Variants of an antibody Fv against the toxin RelE

A histidine sits in a loop beside a helical surface rich in positively charged side chains. This site belongs to the target, the addiction module toxin RelE from Limosilactobacillus, and the binder is an antibody Fv.

Target sequence: MKIEQVPTFKRNVKKLKRKHYDMERLKKVVKLIVENDVEELKRKHKLGIIKGTRPTVWHVHVDRSYNDDWVLCYRIENNRLVLLLLTTGNHDVLKHIPY

Starting design: VH: EVQLVQSGAEVKKPGASVKVSCKASGYTITDDKMHWVRQAPGQGLEWIGGIDPERGRTFYRRKFQGRVTMTADTSTSTVYMELSSLRSEDTAVYYCARLAVEGEAFDYWGQGTLVTVSS VL: DVQVTQSPSSLSASVGDRVTITCRSSESAQDGLEFQLLSWYLHKPGKAPQLLIYEASIRESGVPDRFSGSGSGTDFTLTISSLQPEDFATYYCQQLHDHKATFGQGTKVEIK

Computed backbone of the complex, before any changes:
């Protein structure tokens, strides 16, 4: 599976780095998505969809230690050939999800 | 206006230790990491190690493990590198360099400190 | 341990020339989020190194447009599109891997 990023994702990762978020937690979740570990994503990361999105935008909670307010939004394209990382940050990022 | 100002040149004998300081201004030293890089005469840049002052965590090149200690004093905005059991091959210019947390690259460097080890 | 090798070790060039320097690493510079943790520096005798490029291809603020970086994974390139008098220096690539930095051996760019 090829991982790709959009500009919004890159900017928001850098913002979280400035705020000293633990990037290993985000990397762990991305690894779970690549490995298609749906059980772990559902159980520990609140895997769901963003209603009304076409193509479907998925979301997960990265880690509960940040007041359960760290989310990652992504798409899976070309029959799991591409993982597209769209945005990450607090729940306010859900207001303007890039395509 | 980030600035890194290092302590002055040192002349040491083999077997001694040296402690080089790096005083930071223009930012809060717990916001980013601080690393140390040296250049011996006629040689390239060689990474020594770094410190994460926020977490109190150090990372050393294996070659220097056991001879190097890096510390940070947030009250004076100063980072230190101490190198013990000095040898003539430790003669070099020693730089502190800030590792920017967002770009993960060395964006600001100190002026360098010449450490000469001679018998 | 990560090993980083630059090519060439030195070169002679004239003002206005296009210069290309390559950097190869024994370990991928990609992190788990696909950022390329490879940067390029310029170093002149008696001065501190200067950051030129970070994340393989992003120009540091204040760095002229003639400097560009490219590549991913283990193979990277710095290009100077039209060499200027102030560009005669030694250039280093540097990879960050598992919190540790590794510099290439350097490429000395000399006039004439």
């Amino acid at each position: 599976m090829k991982i790709e990023q959009v500009p919004t994702f890159k900017r928001n990762v850098k913002k979280l780095k400035r705020k000293h978020y633990d990037m290993e937690r985000l990397k762990k979740v991305v690894k779970l998505i690549v490995e298609n570990d749906v059980e772990e994503l559902k159980r520990k990361h609140k895997l769901g969809i963003i209603k009304g999105t076409r193509p479907t935008v998925w979301h997960v909670h990265v880690d509960r230690s940040y007041n359960d307010d760290w989310v990652l939004c992504y798409r899976i394209e070309n029959n799991r050939l591409v993982l597209l990382l769209l945005t990450t940050g607090n729940h306010d990022v859900l207001k303007h999800i890039p395509y | 206006e980030v600035q890194l100002v290092q302590s002055g040149a040192e002349v040491k004998k083999p077997g001694a230790s040296v402690k080089v300081s790096c005083k930071a201004s223009g930012y809060t030293i717990t916001d980013d990491k601080m690393h140390w890089v040296r250049q011996a005469p006629g040689q390239g840049l060689e990474w020594i190690g770094g410190i994460d002052p926020e977490r109190g965590r150090t990372f050393y090149r294996r070659k220097f493990q056991g001879r190097v200690t890096m510390t940070a004093d947030t009250s004076t905005s100063t980072v230190y590198m101490e190198l013990s059991s000095l040898r003539s091959e430790d003669t070099a210019v020693y730089y502190c360099a800030r590792l920017a947390v967002e770009g993960e690259a060395f964006d600001y460097w100190g002026q360098g400190t010449l450490v000469t080890v001679s018998s | 341990d990560v090993q980083v090798t630059q090519s060439p070790s030195s070169l002679s060039a004239s003002v206005g020339d296009r210069v290309t320097i390559t950097c190869r690493s024994s370990e991928s510079a990609q992190d788990g989020l696909e950022f390329q943790l490879l940067s390029w520096y310029l170093h002149k005798p008696g001065k501190a190194p200067q950051l030129l490029i970070y994340e393989a291809s992003i120009r540091e603020s204040g760095v002229p447009d003639r400097f560009s970086g490219s590549g991913s994974g283990t193979d990277f390139t710095l290009t100077i599109s039209s060499l200027q008098p102030e560009d005669f220096a030694t250039y280093y690539c540097q990879q960050l891997h598992d919190h540790k930095a590794t510099f290439g051996q350097g490429t000395k760019v000399e006039i004439k």

Nothing here is measured: every structure and every outcome is a computed prediction. Binder residues carry the label VH or VL, and unlabelled residues are the target's. Numbering runs sequentially along each chain and follows no antibody scheme. Each mutant is built on and compared with the baseline, the best design up to that point.

Mutant 1. VH Val101 to Glu changes a CDR-H3 residue that rests against Lys17 and Arg18. When this edit enters the baseline, predicted binding declines sharply. No reliable pose emerges. An acid looks well matched to these basic neighbours, but the position probably needs compact nonpolar contact with their hydrocarbon stems.

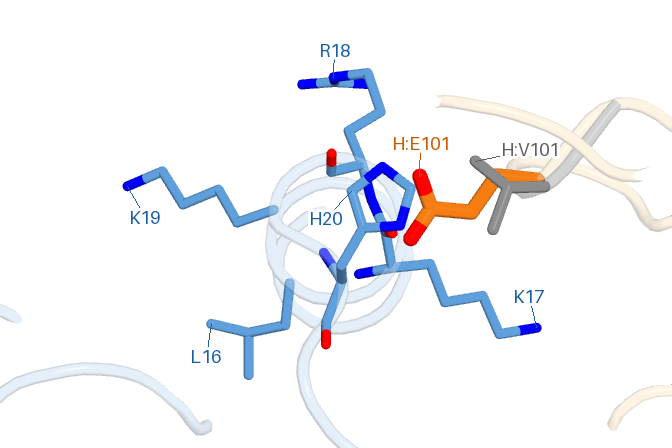
VH Val101 to Glu, overlaid on the baseline pose, with the old side chain gray, the new one orange and target residues, including Lys17 and Arg18, blue. The close-ups each come from a single predicted structure, whose polar contacts are dashed; only those that persist from model to model count as bonds in the text.

Mutant 2. VL Phe35 to Trp comes with VL Tyr54 to Glu. The phenylalanine, in CDR-L1, lies on Lys10 and Val13, while the framework tyrosine grazes Lys14. Note on this pair: predicted binding goes far down. The tryptophan lies instead on Met23, Leu26 and Lys27, VL Glu54 takes over the Lys14 salt bridge from VL Glu55, and CDR-H2 loses His20. The binder seems to shift on the target, though neither edit can be blamed alone.

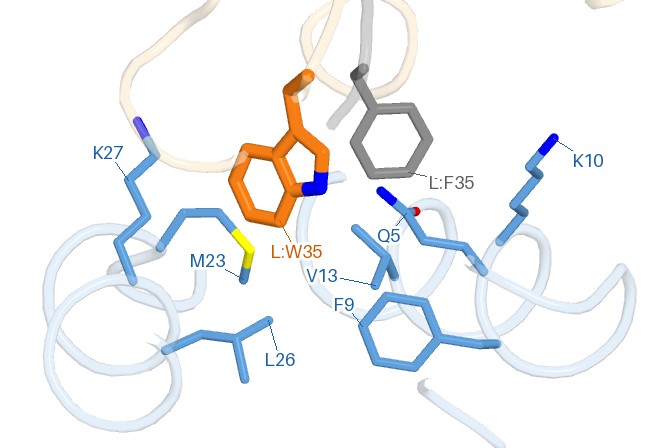
VL Phe35 to Trp, with target residues including Lys10, Val13, Met23, Leu26 and Lys27.

Mutant 3. VH Glu102 to Tyr replaces a CDR-H3 acid that lies against Lys14 and Arg18 and forms a salt bridge with the latter. Carrying this edit, the binder is severely impaired in predicted binding relative to the baseline. Its placement becomes uncertain. The charge is gone, but the bulk of a rigid ring may be the greater problem.

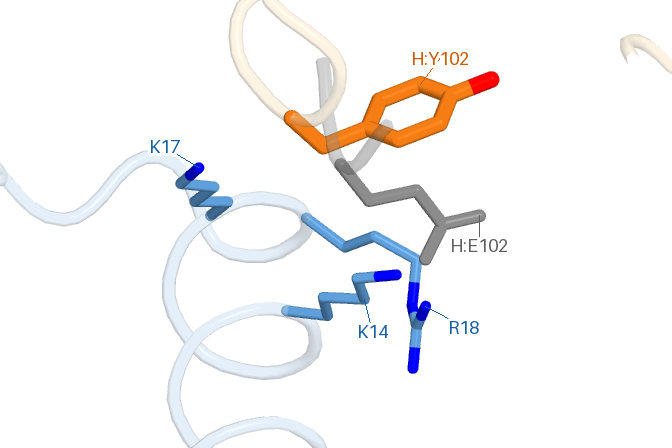
VH Glu102 to Tyr beside Lys14, Lys17 and Arg18.

Mutant 4. VH Thr30 to Ser trims a CDR-H1 residue that just brushes His20. With serine, the binder is expected to bind about as tightly, and the baseline stands. The faint contact persists, suggesting that the threonine methyl group contributes little.

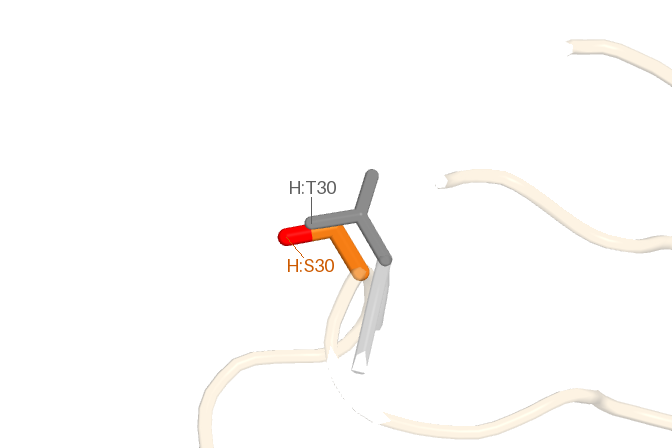
VH Thr30 to Ser, with no target residue near enough to draw.

Mutant 5. VH Val101 to Phe enlarges the side chain touching Lys17 and Arg18. This variant is a drop, predicted to bind far worse. The complex has no dependable arrangement. Hydrophobicity alone is apparently not enough, and the small, branched shape of valine may matter.

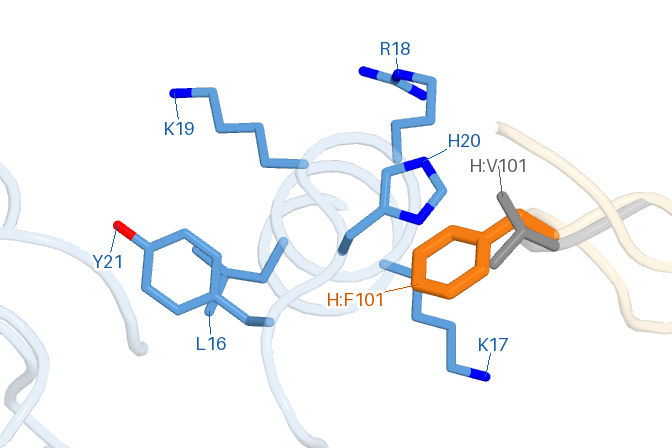
VH Val101 to Phe, overlaid on the baseline pose near Lys17, Arg18 and His20.

Mutant 6. VH Val101 to Lys and VL Phe35 to Asn alter the contacts with Lys17 and Arg18 and with Lys10 and Val13, respectively. When both enter the baseline, modelled binding falls steeply. No trustworthy pose remains. Lost nonpolar packing and repulsion of the new lysine are both plausible, but their shares cannot be separated.

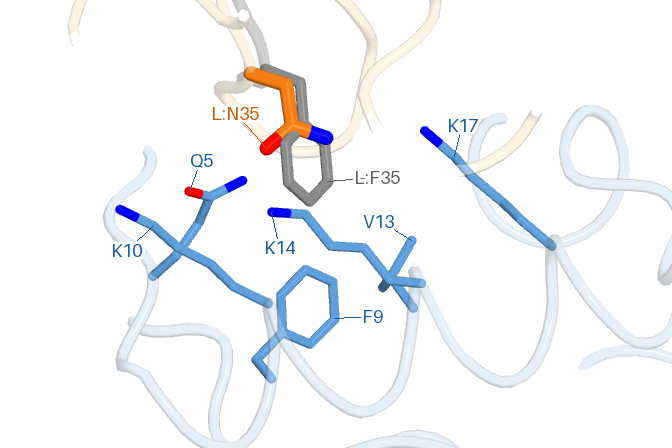
VL Phe35 to Asn, overlaid on the baseline pose near Lys10 and Val13.

Mutant 7. VL Leu33 to Tyr changes a CDR-L1 residue that nestles against Leu26, Lys27 and Val30 and makes a backbone hydrogen bond to Gln5. Note on this edit: computed binding goes down heavily. The new contacts cannot be assigned with confidence. Tyrosine may be too large and polar for this mostly aliphatic patch.

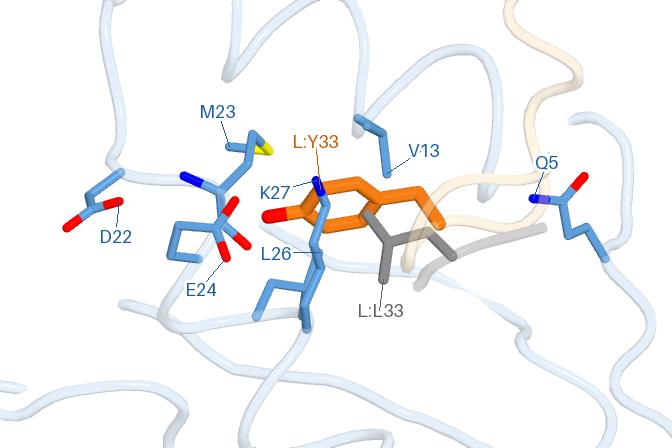
VL Leu33 to Tyr, overlaid on the baseline pose near Gln5, Leu26 and Lys27.

Mutant 8. VL Gly32 to Asn and VL Glu34 to Thr both fall in CDR-L1, where the glycine skims Lys27 and Val30 and the glutamate leans on Ile3. Carrying both, the binder is essentially unchanged in predicted binding, so neither is kept. The asparagine meets Lys27, and the threonine touches Ile3, Glu4 and Gln5, hydrogen bonding to the last. Salt bridges to Lys10 and Lys27 appear elsewhere, and VL Leu33 trades Val30 for Phe9. These richer contacts do not explain the flat result.

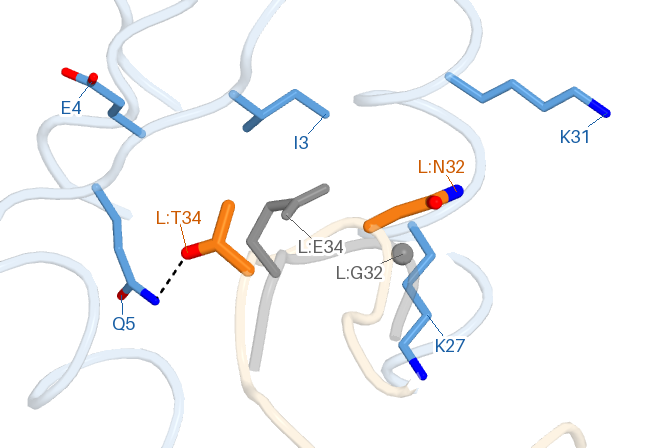
VL Gly32 to Asn and VL Glu34 to Thr near Ile3, Glu4, Gln5 and Lys27.

Mutant 9. VL Phe35 to Tyr adds a hydroxyl to the ring lying on Lys10 and Val13. With this edit, the binder is expected to bind much less tightly. It finds no convincing pose. The ring probably occupies a snug spot with neither room nor a partner for the hydroxyl.

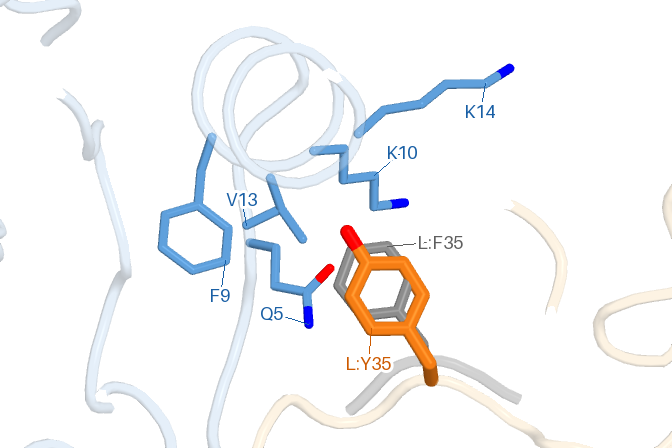
VL Phe35 to Tyr near Phe9, Lys10 and Val13.

Mutant 10. VL Leu33 to Arg puts a charge where leucine meets Leu26, Lys27 and Val30. This variant is a drop, with far weaker predicted binding. Its docking is unresolved. Together with the tyrosine result, this suggests that the patch needs a moderately sized aliphatic side chain.

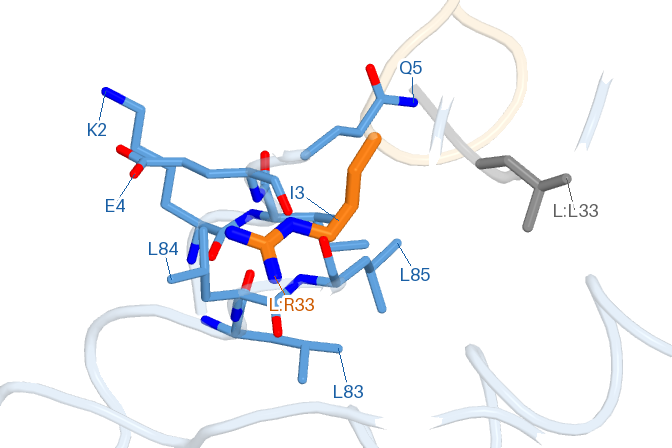
VL Leu33 to Arg, overlaid on the baseline pose near Ile3, Gln5 and Leu85.

Mutant 11. VH Glu104 to Tyr replaces the CDR-H3 acid that pairs with Lys17. When it is introduced into the baseline, predicted binding declines greatly. No pose is firm enough to interpret. Loss of the salt bridge is a likely cause, although the added bulk could contribute.

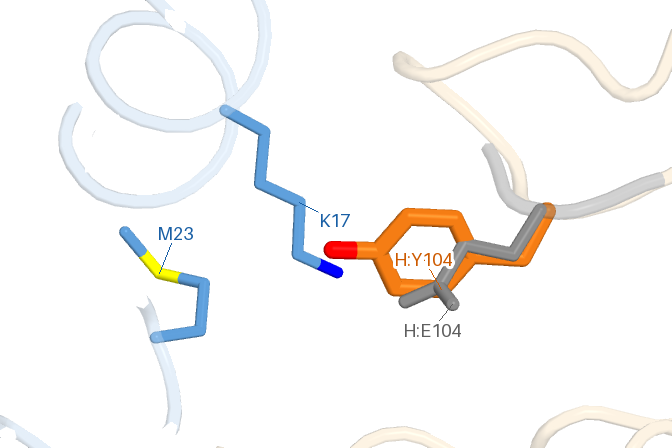
VH Glu104 to Tyr, overlaid on the baseline pose with Lys17 and Met23.

Mutant 12. VH Ala100 to Asn changes a CDR-H3 residue with no lasting target contact. Note on this edit: predicted binding goes up, and the mutant becomes the baseline. The asparagine only grazes Arg18. Elsewhere, VH Thr30 gains a backbone hydrogen bond to His20, VL Glu34 reaches Gln5, and VH Val101 leaves Lys17. The benefit may be indirect, through a small resettling of the loops.

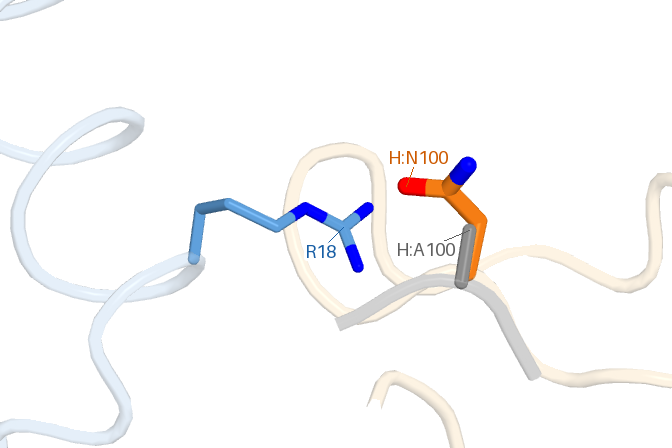
VH Ala100 to Asn beside Arg18.

Mutant 13. VH Asp31 to Glu lengthens a CDR-H1 residue that, in this baseline, makes a backbone hydrogen bond to Arg18. Carrying it, the binder is about level with the baseline in modelled binding, and the edit is set aside. The same bond remains, presumably because it depends little on side-chain length.

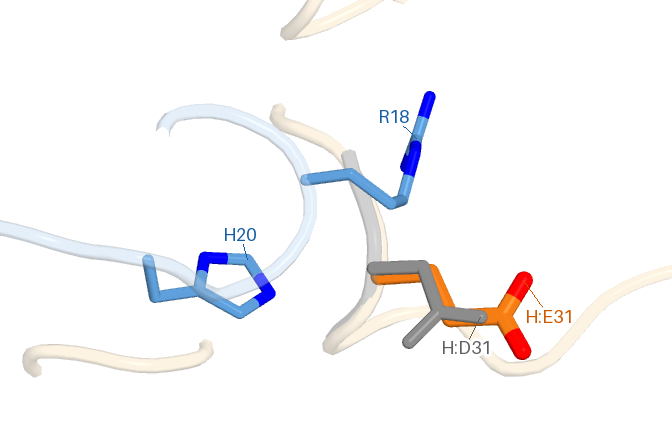
VH Asp31 to Glu beside Arg18 and His20.

Mutant 14. VH Glu54 to Tyr comes with VH Gly103 to Asp. The glutamate, in CDR-H2, rests on His20, while the CDR-H3 glycine has no consistent partner. With both edits, the binder is expected to bind more tightly, and both join the baseline. The tyrosine stays on His20, the aspartate forms a salt bridge with Lys14, and VL Glu55 gains one with Lys10. Ring packing, better charge pairing or both could be responsible.

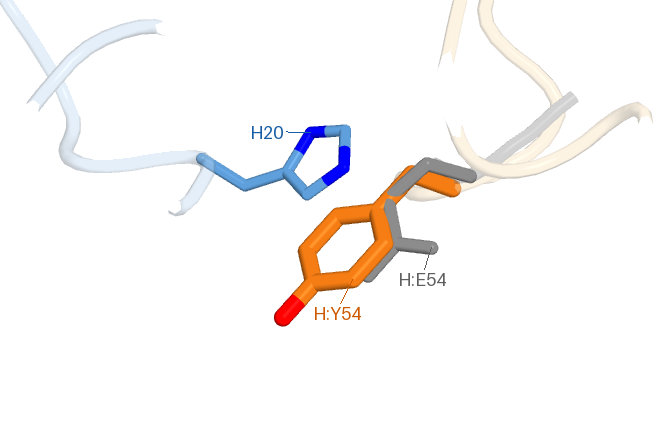
VH Glu54 to Tyr beside His20.

Mutant 15. VL Glu34 to Arg reverses the charge of a residue now in light contact with Ile3 and Gln5. This variant shows no real gain or loss in predicted binding and is not kept. The arginine lies on Ile3, VL Leu33 exchanges Val30 for Val13, and VL Glu55 loses Lys10. The sign of the charge here seems unimportant.

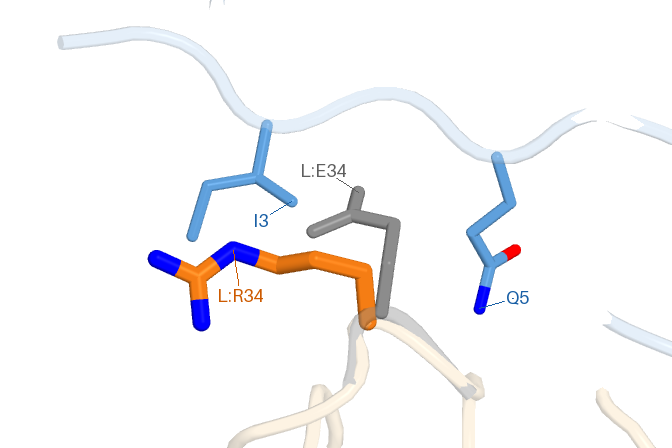
VL Glu34 to Arg beside Ile3 and Gln5.

Mutant 16. VH Glu102 to Ala shortens the residue that touches Lys14 and pairs with Arg18. When this edit is introduced, computed binding holds steady, and the baseline keeps its glutamate. Alanine still contacts both residues, without the salt bridge. That bridge appears dispensable in this baseline, which supports bulk as the trouble with tyrosine.

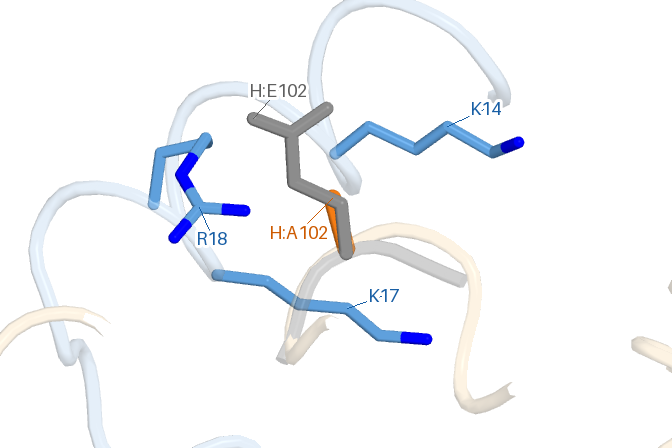
VH Glu102 to Ala beside Lys14, Lys17 and Arg18.

Mutant 17. VL Glu34 to Ala cuts back the side chain that brushes Ile3 and Gln5. Note on this edit: predicted binding rises, and alanine enters the baseline. It settles against both residues, while VL Leu33 loses Val30. A small nonpolar group may fit this strand better than a long charged one. Threonine brings no gain in mutant 8, but has a companion edit and an earlier baseline.

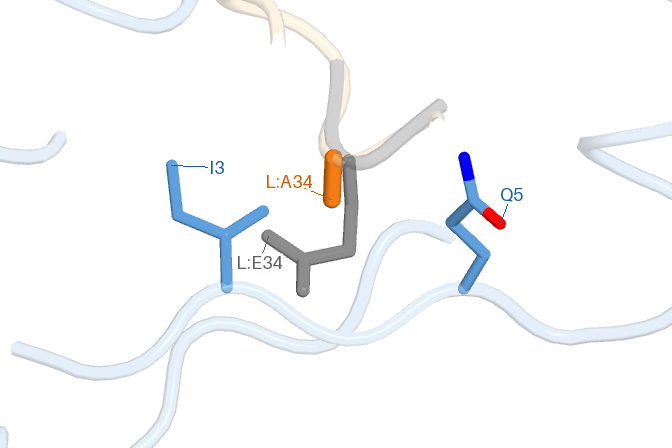
VL Glu34 to Ala beside Ile3 and Gln5.

Mutant 18. VH Glu102 to Arg and VH Asp103 to Pro replace the acids paired with Arg18 and Lys14, respectively. Carrying both, the binder is impaired in predicted binding, and the baseline stays. The arginine touches only Lys14, the proline has no stable contact, and VH Thr30 loses its bond to His20, among other shifts. Charge repulsion, the lost Lys14 bridge or a stiffened loop could each contribute.

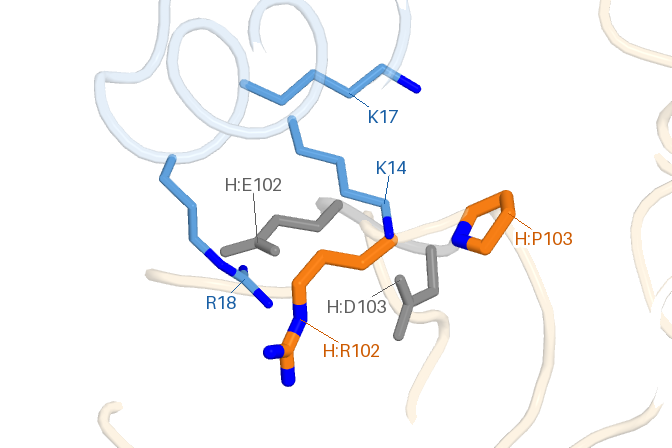
VH Glu102 to Arg and VH Asp103 to Pro beside Lys14, Lys17 and Arg18.

The best design overall is mutant 17, which carries VH Glu54 to Tyr, VH Ala100 to Asn, VH Gly103 to Asp and VL Glu34 to Ala. It is predicted to bind far better than the start, with a confidently modelled interface.

Final design: VH: EVQLVQSGAEVKKPGASVKVSCKASGYTITDDKMHWVRQAPGQGLEWIGGIDPYRGRTFYRRKFQGRVTMTADTSTSTVYMELSSLRSEDTAVYYCARLNVEDEAFDYWGQGTLVTVSS VL: DVQVTQSPSSLSASVGDRVTITCRSSESAQDGLAFQLLSWYLHKPGKAPQLLIYEASIRESGVPDRFSGSGSGTDFTLTISSLQPEDFATYYCQQLHDHKATFGQGTKVEIK

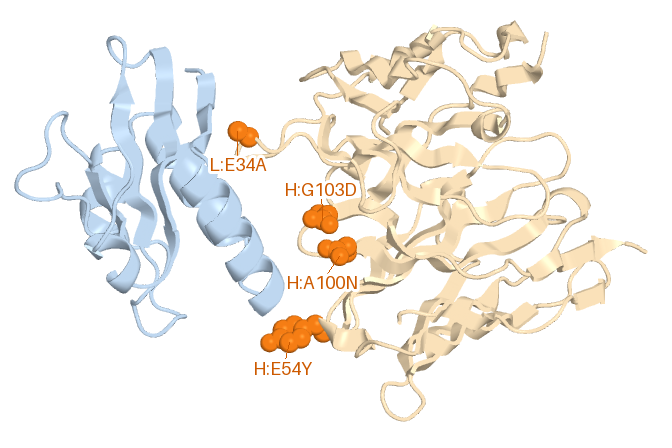
The whole final complex, with the target pale blue, the binder pale orange and side chains that differ from the start as orange spheres.

Against this target, the predictions favor closely fitted nonpolar anchors: VL Leu33 on Phe9, Leu26 and Lys27, VL Phe35 on Gln5, Lys10 and Val13, and VH Val101 on Arg18. Around these they favor acids facing the basic helix, with VH Glu104 at Lys17, VH Asp103 at Lys14, VL Glu55 at Lys10 and Lys14, and VH Asp32 at Arg18, though of these only VH Glu104 is tested alone. The His20 loop is held by backbone hydrogen bonds involving VH Thr30 and VH Arg55, and by VH Tyr54, whose benefit is seen only alongside VH Asp103.

The predictions also prefer asparagine at VH 100 and a small alanine at VL 34, and they accept glutamate or alanine at VH 102. They argue against larger or charged replacements at the anchors, even an added hydroxyl on VL Phe35, against tyrosine at VH 102 or VH 104, and against exchanging the acids at VH 102 and VH 103 together for arginine and proline.